Scientist: A tryptophan, one of an adjacent pair, stands out at this site on a bacterial helix-hairpin-helix domain-containing protein.

The target is: MKLQIDRAAIRQLEDLPNIGKAGAADLRLLGIHTPAQLIGQDPYRMYEELCRLTKTRHDPCVYDVFISAVRFMEGAPALPWWNYTAERKAYLRAGK

The starting minibinder is: NIRAEVRFRYDLWLSYLDDMEDMVEKVLRGEFGFSREQRRQAKRSLRLYKRGLDEMEQLVKNADPSRIDEVDALFKESYAIFMELVNAQ

The predicted pose of the binder on its target:
Amino acid sequence: MKLQIDRAAIRQLEDLPNIGKAGAADLRLLGIHTPAQLIGQDPYRMYEELCRLTKTRHDPCVYDVFISAVRFMEGAPALPWWNYTAERKAYLRAGK
Amino acid sequence: NIRAEVRFRYDLWLSYLDDMEDMVEKVLRGEFGFSREQRRQAKRSLRLYKRGLDEMEQLVKNADPSRIDEVDALFKESYAIFMELVNAQ
Repeated sequence: MKLQIDRAAIRQLEDLPNIGKAGAADLRLLGIHTPAQLIGQDPYRMYEELCRLTKTRHDPCVYDVFISAVRFMEGAPALPWWNYTAERKAYLRAGK
Repeated sequence: NIRAEVRFRYDLWLSYLDDMEDMVEKVLRGEFGFSREQRRQAKRSLRLYKRGLDEMEQLVKNADPSRIDEVDALFKESYAIFMELVNAQ
């Protein structure tokens, strides 16, 4: 259950918090096929690369979903994606 | 682009449904010893979630982003109730 996700029990992308079929497909487009490959990724670069590869702007919550998944694999709790929205907006305002 | 954004939100919320159904089923069977009121809140949480999915599906079909935040609120309310139950076990 995603509510109390044991990081060691994660086997596939769709086991990650906030990752469903669409999110897993986006990660695969980025060349990310396993949860472990998220460790060390920059979720802001991931978003921009996704936009470049698909030639379109995506829903800004995709930033928040990517942040949640990367941080979860790096040790953070499984949190709903909208907990990261304020942080993302602040980051983007700082000119990144 | 707008249709793709609504579909992404739909798929995101849909990805939680199986876990919520499984958890609510366990609650109703009495696996956690929750009160009658807590069991009613579990049922309410799942009803709100399924209503949100029905509403989001209509927004996908109509390519209509105008109500996406309103429909998201149903999911967020449902999730808040659900997490109160999870944290109480």

How do they meet?

Colleague: Every structure and binding effect here is predicted, and none is measured. The binder's first helix lies against that pair, Trp81 and Trp82, and reaches the target's N-terminus, Asn18 and a patch around Cys61. Its third helix covers target Leu3, Pro80 and Trp82.

Scientist: What does p.Phe8Met/p.Asp19Phe do to the binder?

Colleague: The mutant ranks worse than the start. In the first helix, Phe8 rests on target Ala22, Cys61, Val62 and Val65, while Asp19 hydrogen-bonds to the backbone of target Lys2. The mutant cannot be placed reliably, and neither change can be blamed alone.

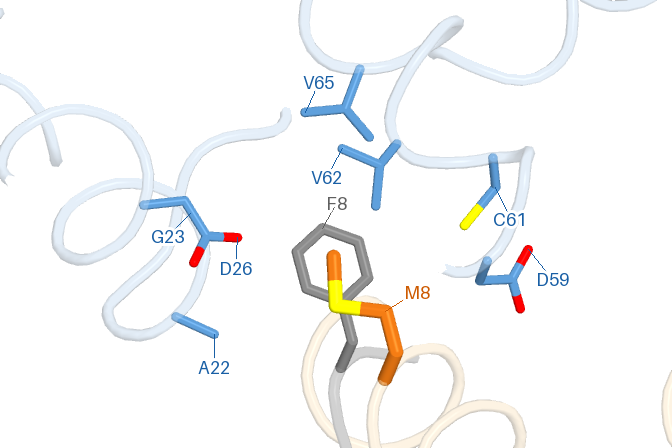
The p.Phe8Met change, old side chain gray and new orange, with target residues including Ala22, Cys61, Val62 and Val65 in blue. These views use one predicted model apiece and draw its polar contacts as dashes; the text goes by what most predictions agree on, which may be fewer bonds.

Scientist: And p.Trp13Tyr?

Colleague: Predicted affinity increases greatly, making this the best design so far. Either ring at this first-helix position meets target Trp81 and Trp82. Binder Tyr16 gains contact with target Pro80 and Trp82, and binder Tyr79 bonds to target Asn83, though binder Lys76 leaves Trp82. The smaller ring may let its neighbours settle around the bulky tryptophans.

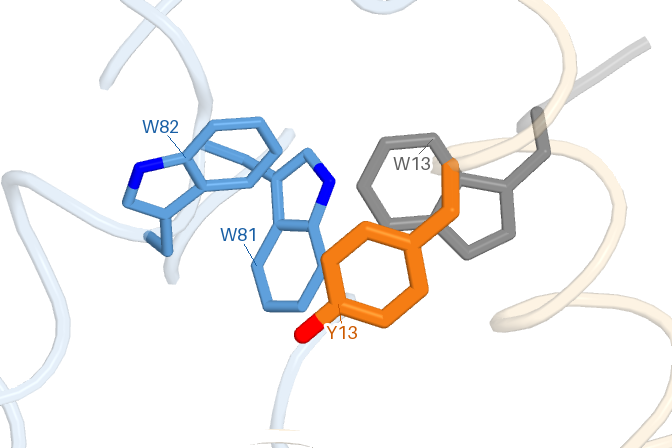
The p.Trp13Tyr change beside target Trp81 and Trp82.

Scientist: What about adding p.Glu5Gln/p.Asp72Gln?

Colleague: It ranks better, so both changes join Tyr13 in the best design so far. Glu5 lay against target His58, whereas Gln5 hydrogen-bonds to the backbone of target Arg57, plausibly because an amide can donate a hydrogen where a carboxylate cannot. In the third helix, position 72 goes from no steady contact to grazing the target tryptophans. Either change could be responsible.

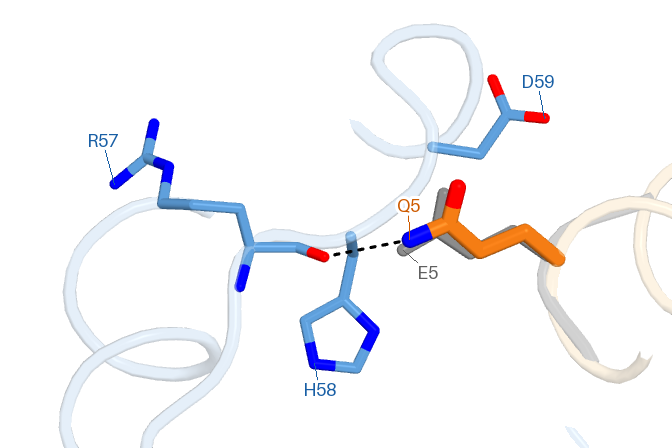
The p.Glu5Gln change with target Arg57, His58 and Asp59.

Scientist: How does p.Tyr16Lys compare with that design?

Colleague: Predicted binding is essentially unchanged, and Tyr16 stays. Its ring touches target Met1 and Pro80, and it hydrogen-bonds to target Asn18. Lysine instead bonds to the backbone of target Glu14, Leu16 and Ile19 in a shifted pose. Those bonds may offset losses elsewhere, including binder Leu12's contacts with target Val65 and Trp81.

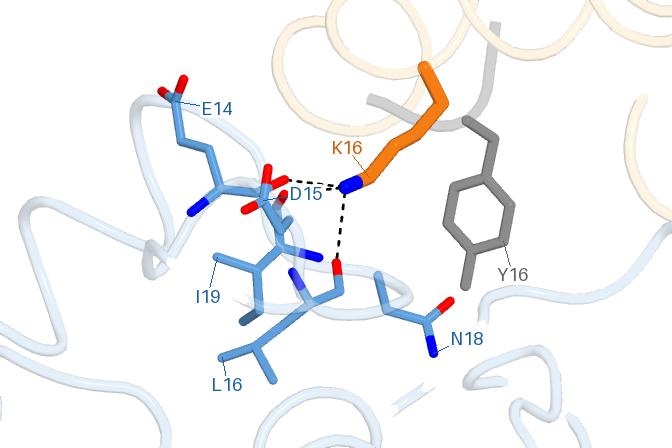
The p.Tyr16Lys change near target Glu14, Leu16 and Ile19, with the old binder laid onto the new pose.

Scientist: What happens with p.Asp19Ala?

Colleague: Predicted affinity decreases. Asp19 hydrogen-bonds to the backbone of target Lys2 and Leu3, while alanine only rests against Leu3. A methyl group cannot accept bonds from backbone amides, which probably explains the loss.

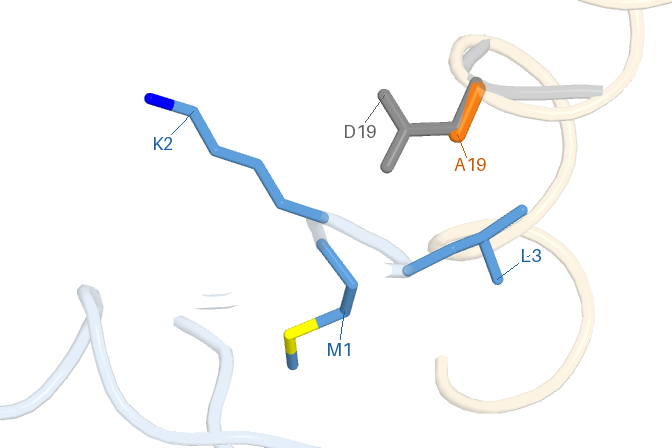
The p.Asp19Ala change beside target Met1, Lys2 and Leu3.

Scientist: And p.Tyr16Asn?

Colleague: It scores far below the best design so far. Asparagine keeps target Met1 but loses Pro80 and the Asn18 bond, and binder Ser15 and Asp19 lose bonds to the target's N-terminal backbone. Although polar, it seems too short to reach tyrosine's partners.

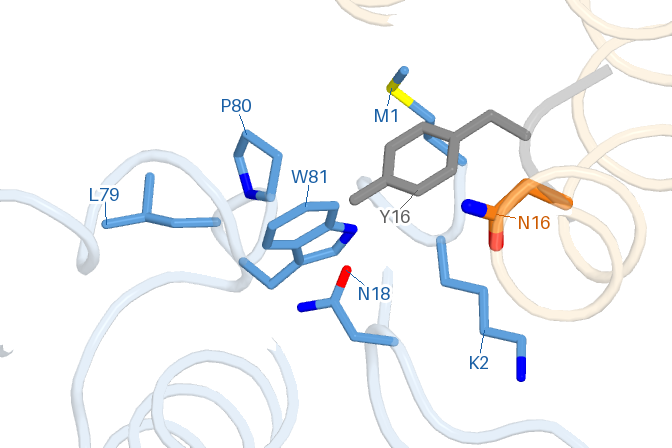
The p.Tyr16Asn change with target Met1, Asn18 and Pro80.

Scientist: How about p.Tyr16Trp?

Colleague: Predicted binding is greatly reduced. Tryptophan still bonds to target Asn18 and touches Pro80, adding Lys2, Leu3 and Leu79 in place of Met1, while binder Gln5 loses its bond to target Arg57. The larger ring may disturb how the helix sits, but the contacts don't explain so large a drop.

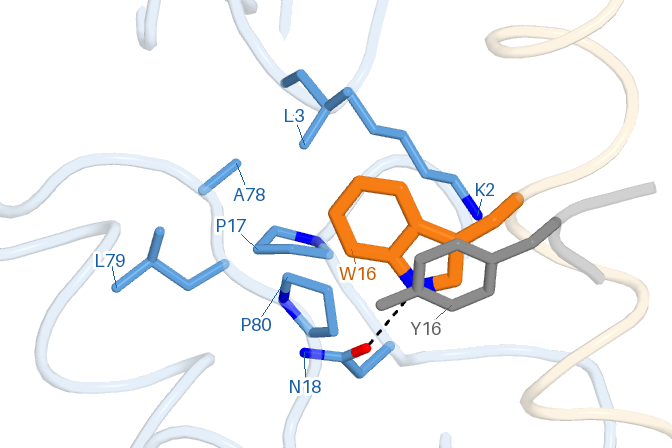
The p.Tyr16Trp change among target Lys2, Leu3, Asn18, Leu79 and Pro80.

Scientist: Where does p.Gln5Met/p.Asp19Ser land?

Colleague: It ranks worse. Met5 trades the backbone bond at target Arg57 for contact with Asp59. Ser19 still touches target Leu3, but bonds to the backbone of Met1 instead of Lys2 and Leu3. Losing the original hydrogen bonds at either position could account for it.

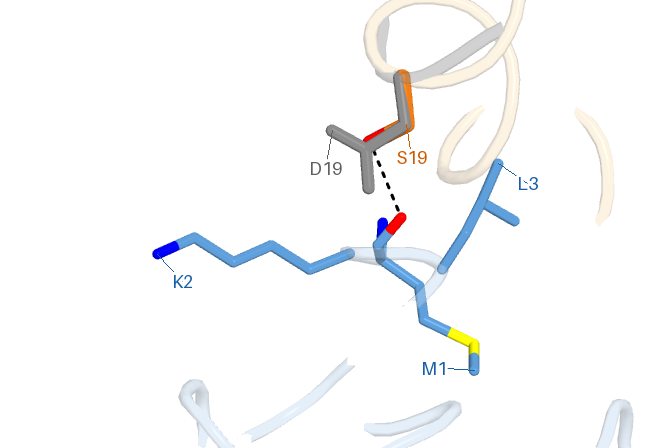
The p.Asp19Ser change with target Met1, Lys2 and Leu3.

Scientist: What does p.Tyr79His do?

Colleague: Predicted affinity decreases sharply. Like tyrosine, this third-helix histidine lies against target Pro80 and Trp82, and it even adds a hydrogen bond to Trp82, though binder Lys76 loses contact there. Perhaps a smaller, more polar ring covers this nonpolar surface less well.

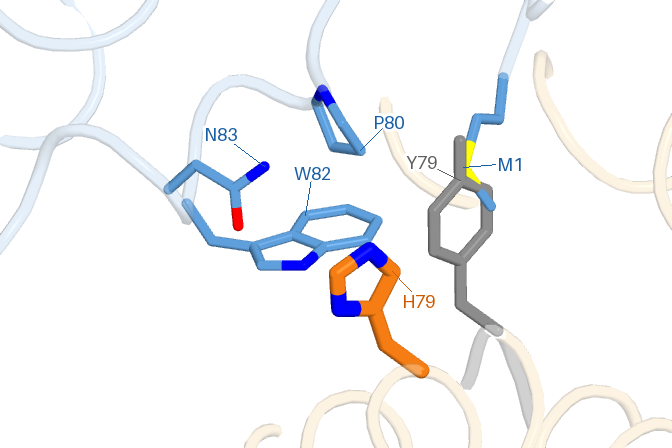
The p.Tyr79His change beside target Pro80 and Trp82.

Scientist: And p.Arg9Leu/p.Lys76Phe?

Colleague: That mutant ranks far worse. Binder Arg9 forms a salt bridge with target Asp59 and touches Cys61, while binder Lys76 leans on target Trp82. Leucine cannot supply the charge, a plausible cause, but the changes come together and yield no dependable pose.

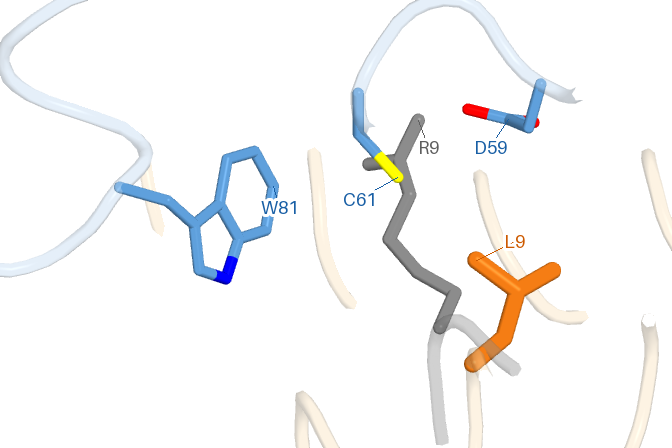
The p.Arg9Leu change with target Asp59, Cys61 and Trp81.

Scientist: What about p.Asp19Tyr?

Colleague: Predicted binding is much reduced. The backbone bonds to target Lys2 and Leu3 give way to contacts with Ile5 and Ala78. The pose shifts, and binder Gln5 and Ser15 lose their hydrogen bonds too. The ring apparently cannot fit where aspartate sits.

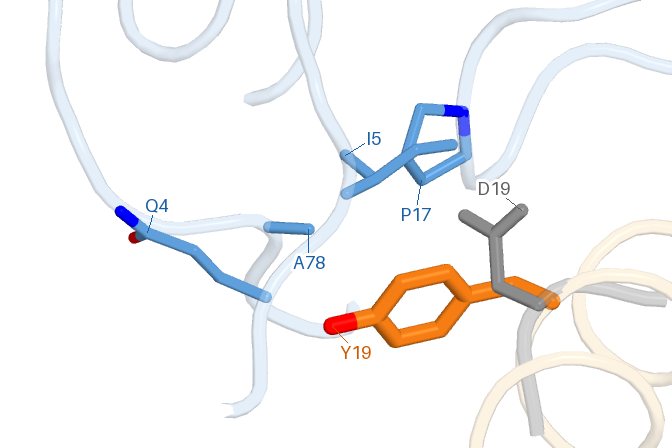
The p.Asp19Tyr change near target Ile5 and Ala78, with the old binder laid onto the new pose.

Scientist: How does p.Met83Val fare?

Colleague: It scores below the best design so far. Neither residue touches the target consistently in this background, so contacts don't explain it. Valine's branched side chain may suit the third helix less well.

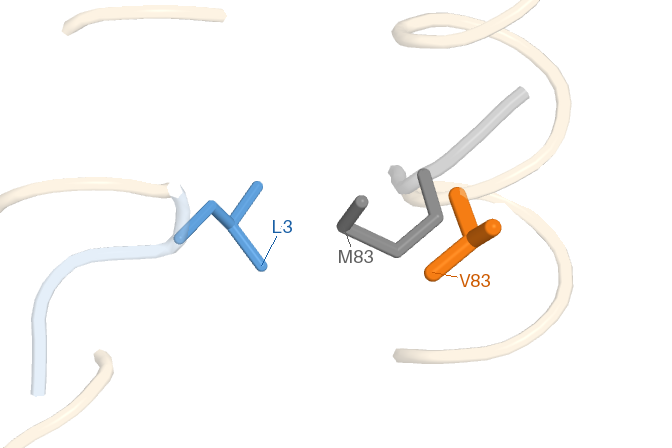
The p.Met83Val change with target Leu3.

Scientist: And p.Arg9Tyr?

Colleague: Predicted affinity decreases greatly. Tyrosine cannot replace the salt bridge to target Asp59, and no trustworthy pose emerges. Because this change comes alone, it shows more directly that the predictions favor Arg9, probably for its charge.

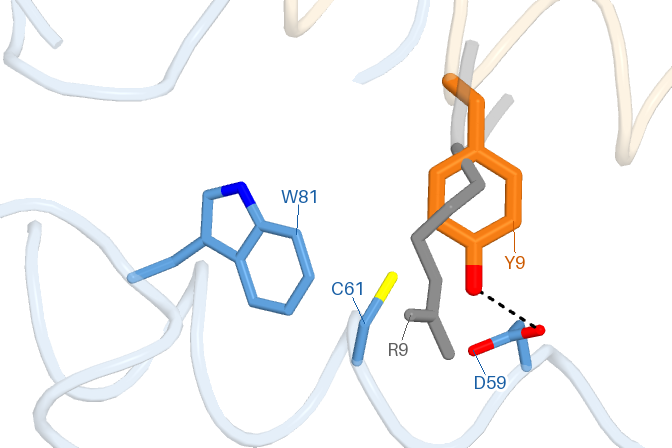
The p.Arg9Tyr change beside target Asp59, Cys61 and Trp81.

Scientist: What happens with p.Tyr16Gly?

Colleague: It ranks far worse. Glycine only brushes target Met1, giving up Pro80 and Asn18, and binder Asp19 loses its bond to target Lys2. Removing the side chain likely leaves a gap and may loosen the helix.

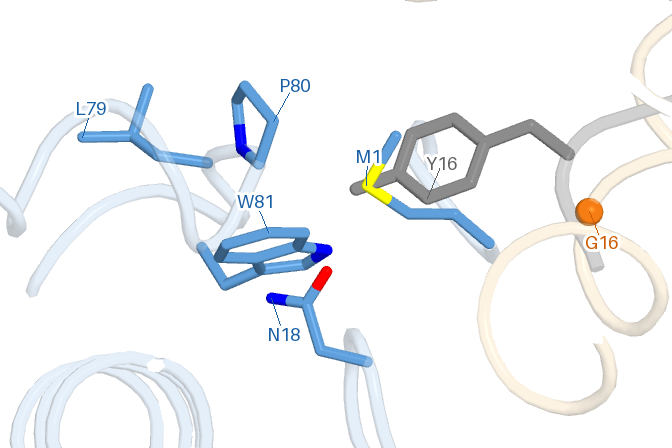
The p.Tyr16Gly change with target Met1, Asn18 and Pro80.

Scientist: How about p.Tyr79Phe/p.Phe82Ser?

Colleague: Predicted binding is reduced. Phe79 keeps target Pro80 and Trp82 and adds Leu3, but binder Ser82 hardly reaches the Leu3 that Phe82 covered. The cost could come from that lost nonpolar cover, the missing tyrosine hydroxyl, or both.

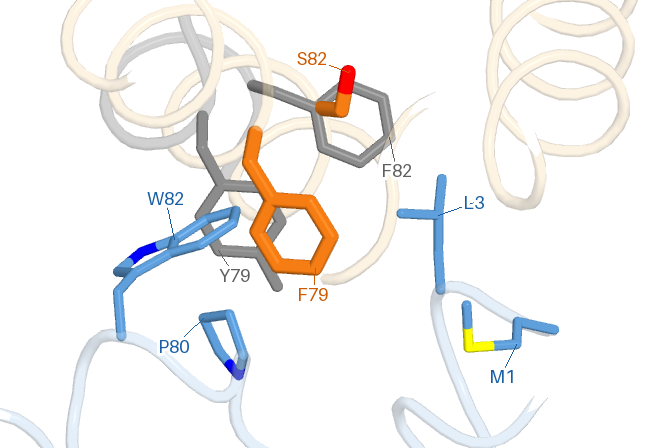
The p.Tyr79Phe/p.Phe82Ser changes with target Leu3, Pro80 and Trp82.

Scientist: And p.Asn1Ser?

Colleague: It ranks about level, so Asn1 stays. Neither residue at the binder's N-terminal tip makes lasting contact with the target.

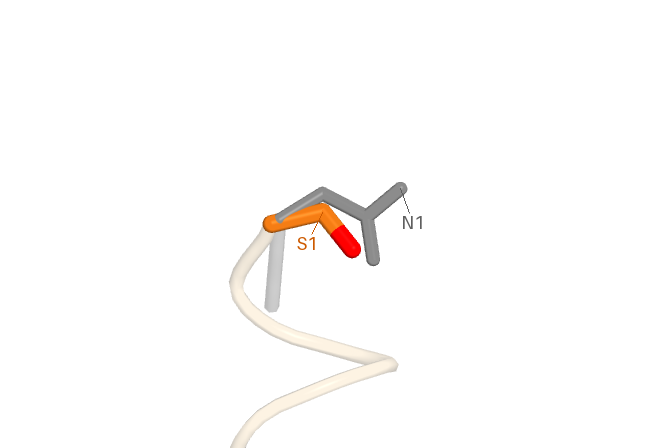
The p.Asn1Ser change, with no target residue close enough to draw.

Scientist: What does p.Phe82Met do?

Colleague: Predicted binding is improved, and this becomes the best design so far. Methionine keeps phenylalanine's contact with target Leu3. Binder Met23 now also reaches Leu3, and binder Gln89 hydrogen-bonds to target Gln4. A flexible nonpolar chain may let both helices fit more closely around that leucine.

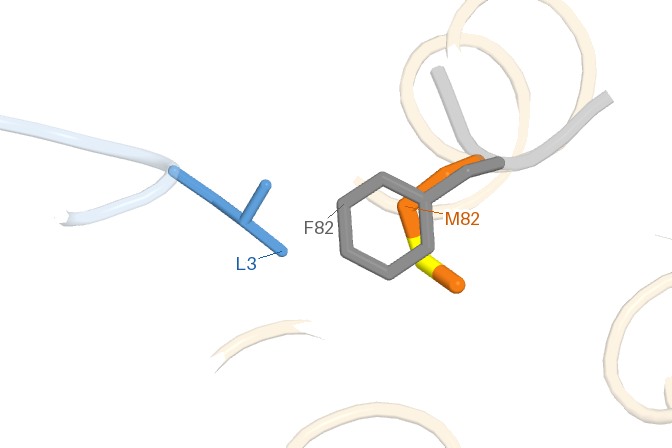
The p.Phe82Met change beside target Leu3.

Scientist: And p.Val6Leu on top of that?

Colleague: Predicted binding is about the same, so Val6 stays. Valine has no steady target contact, and leucine only skims target Asp59. Elsewhere, binder Asp69 gains a salt bridge to target Lys89 while binder Met23 and Gln89 lose their new contacts, so gains and losses may cancel.

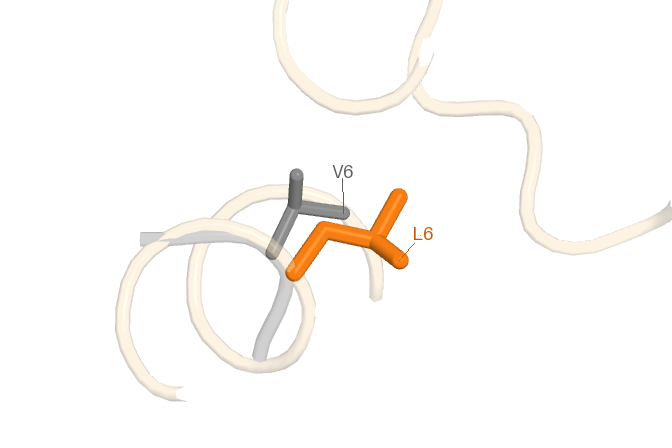
The p.Val6Leu change, with no target residue near enough to show.

Scientist: Which design is best overall?

Colleague: The one carrying p.Glu5Gln/p.Trp13Tyr/p.Asp72Gln/p.Phe82Met. It ranks far better than the start, and its interface is predicted with confidence.

Its sequence is: NIRAQVRFRYDLYLSYLDDMEDMVEKVLRGEFGFSREQRRQAKRSLRLYKRGLDEMEQLVKNADPSRIDEVQALFKESYAIMMELVNAQ

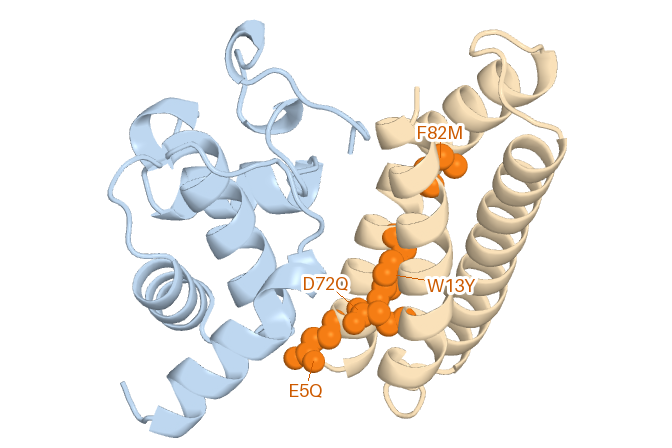
The final complex, target pale blue and binder pale orange, with side chains that differ from the start as orange spheres.

Scientist: So what does this target want from a binder?

Colleague: On the binder's first helix, the predictions favor Arg9 pairing with target Asp59, tyrosine over tryptophan at 13 against the target tryptophans, and Asp19 bonding to the target's N-terminal backbone. Binder Tyr16 spans target Asn18 and Pro80, and of its replacements only lysine keeps level, in a different pose. Binder Phe8 and Leu12 supply nonpolar contact and Gln5 a bond to the target backbone, though no mutant isolates their contributions.

On the third helix, they favor Tyr79 against target Pro80 and Trp82, and flexible, nonpolar Met82 against target Leu3. They disfavor replacing the binder's Arg9 or Asp19, short side chains or tryptophan at 16, histidine at 79 and valine at 83.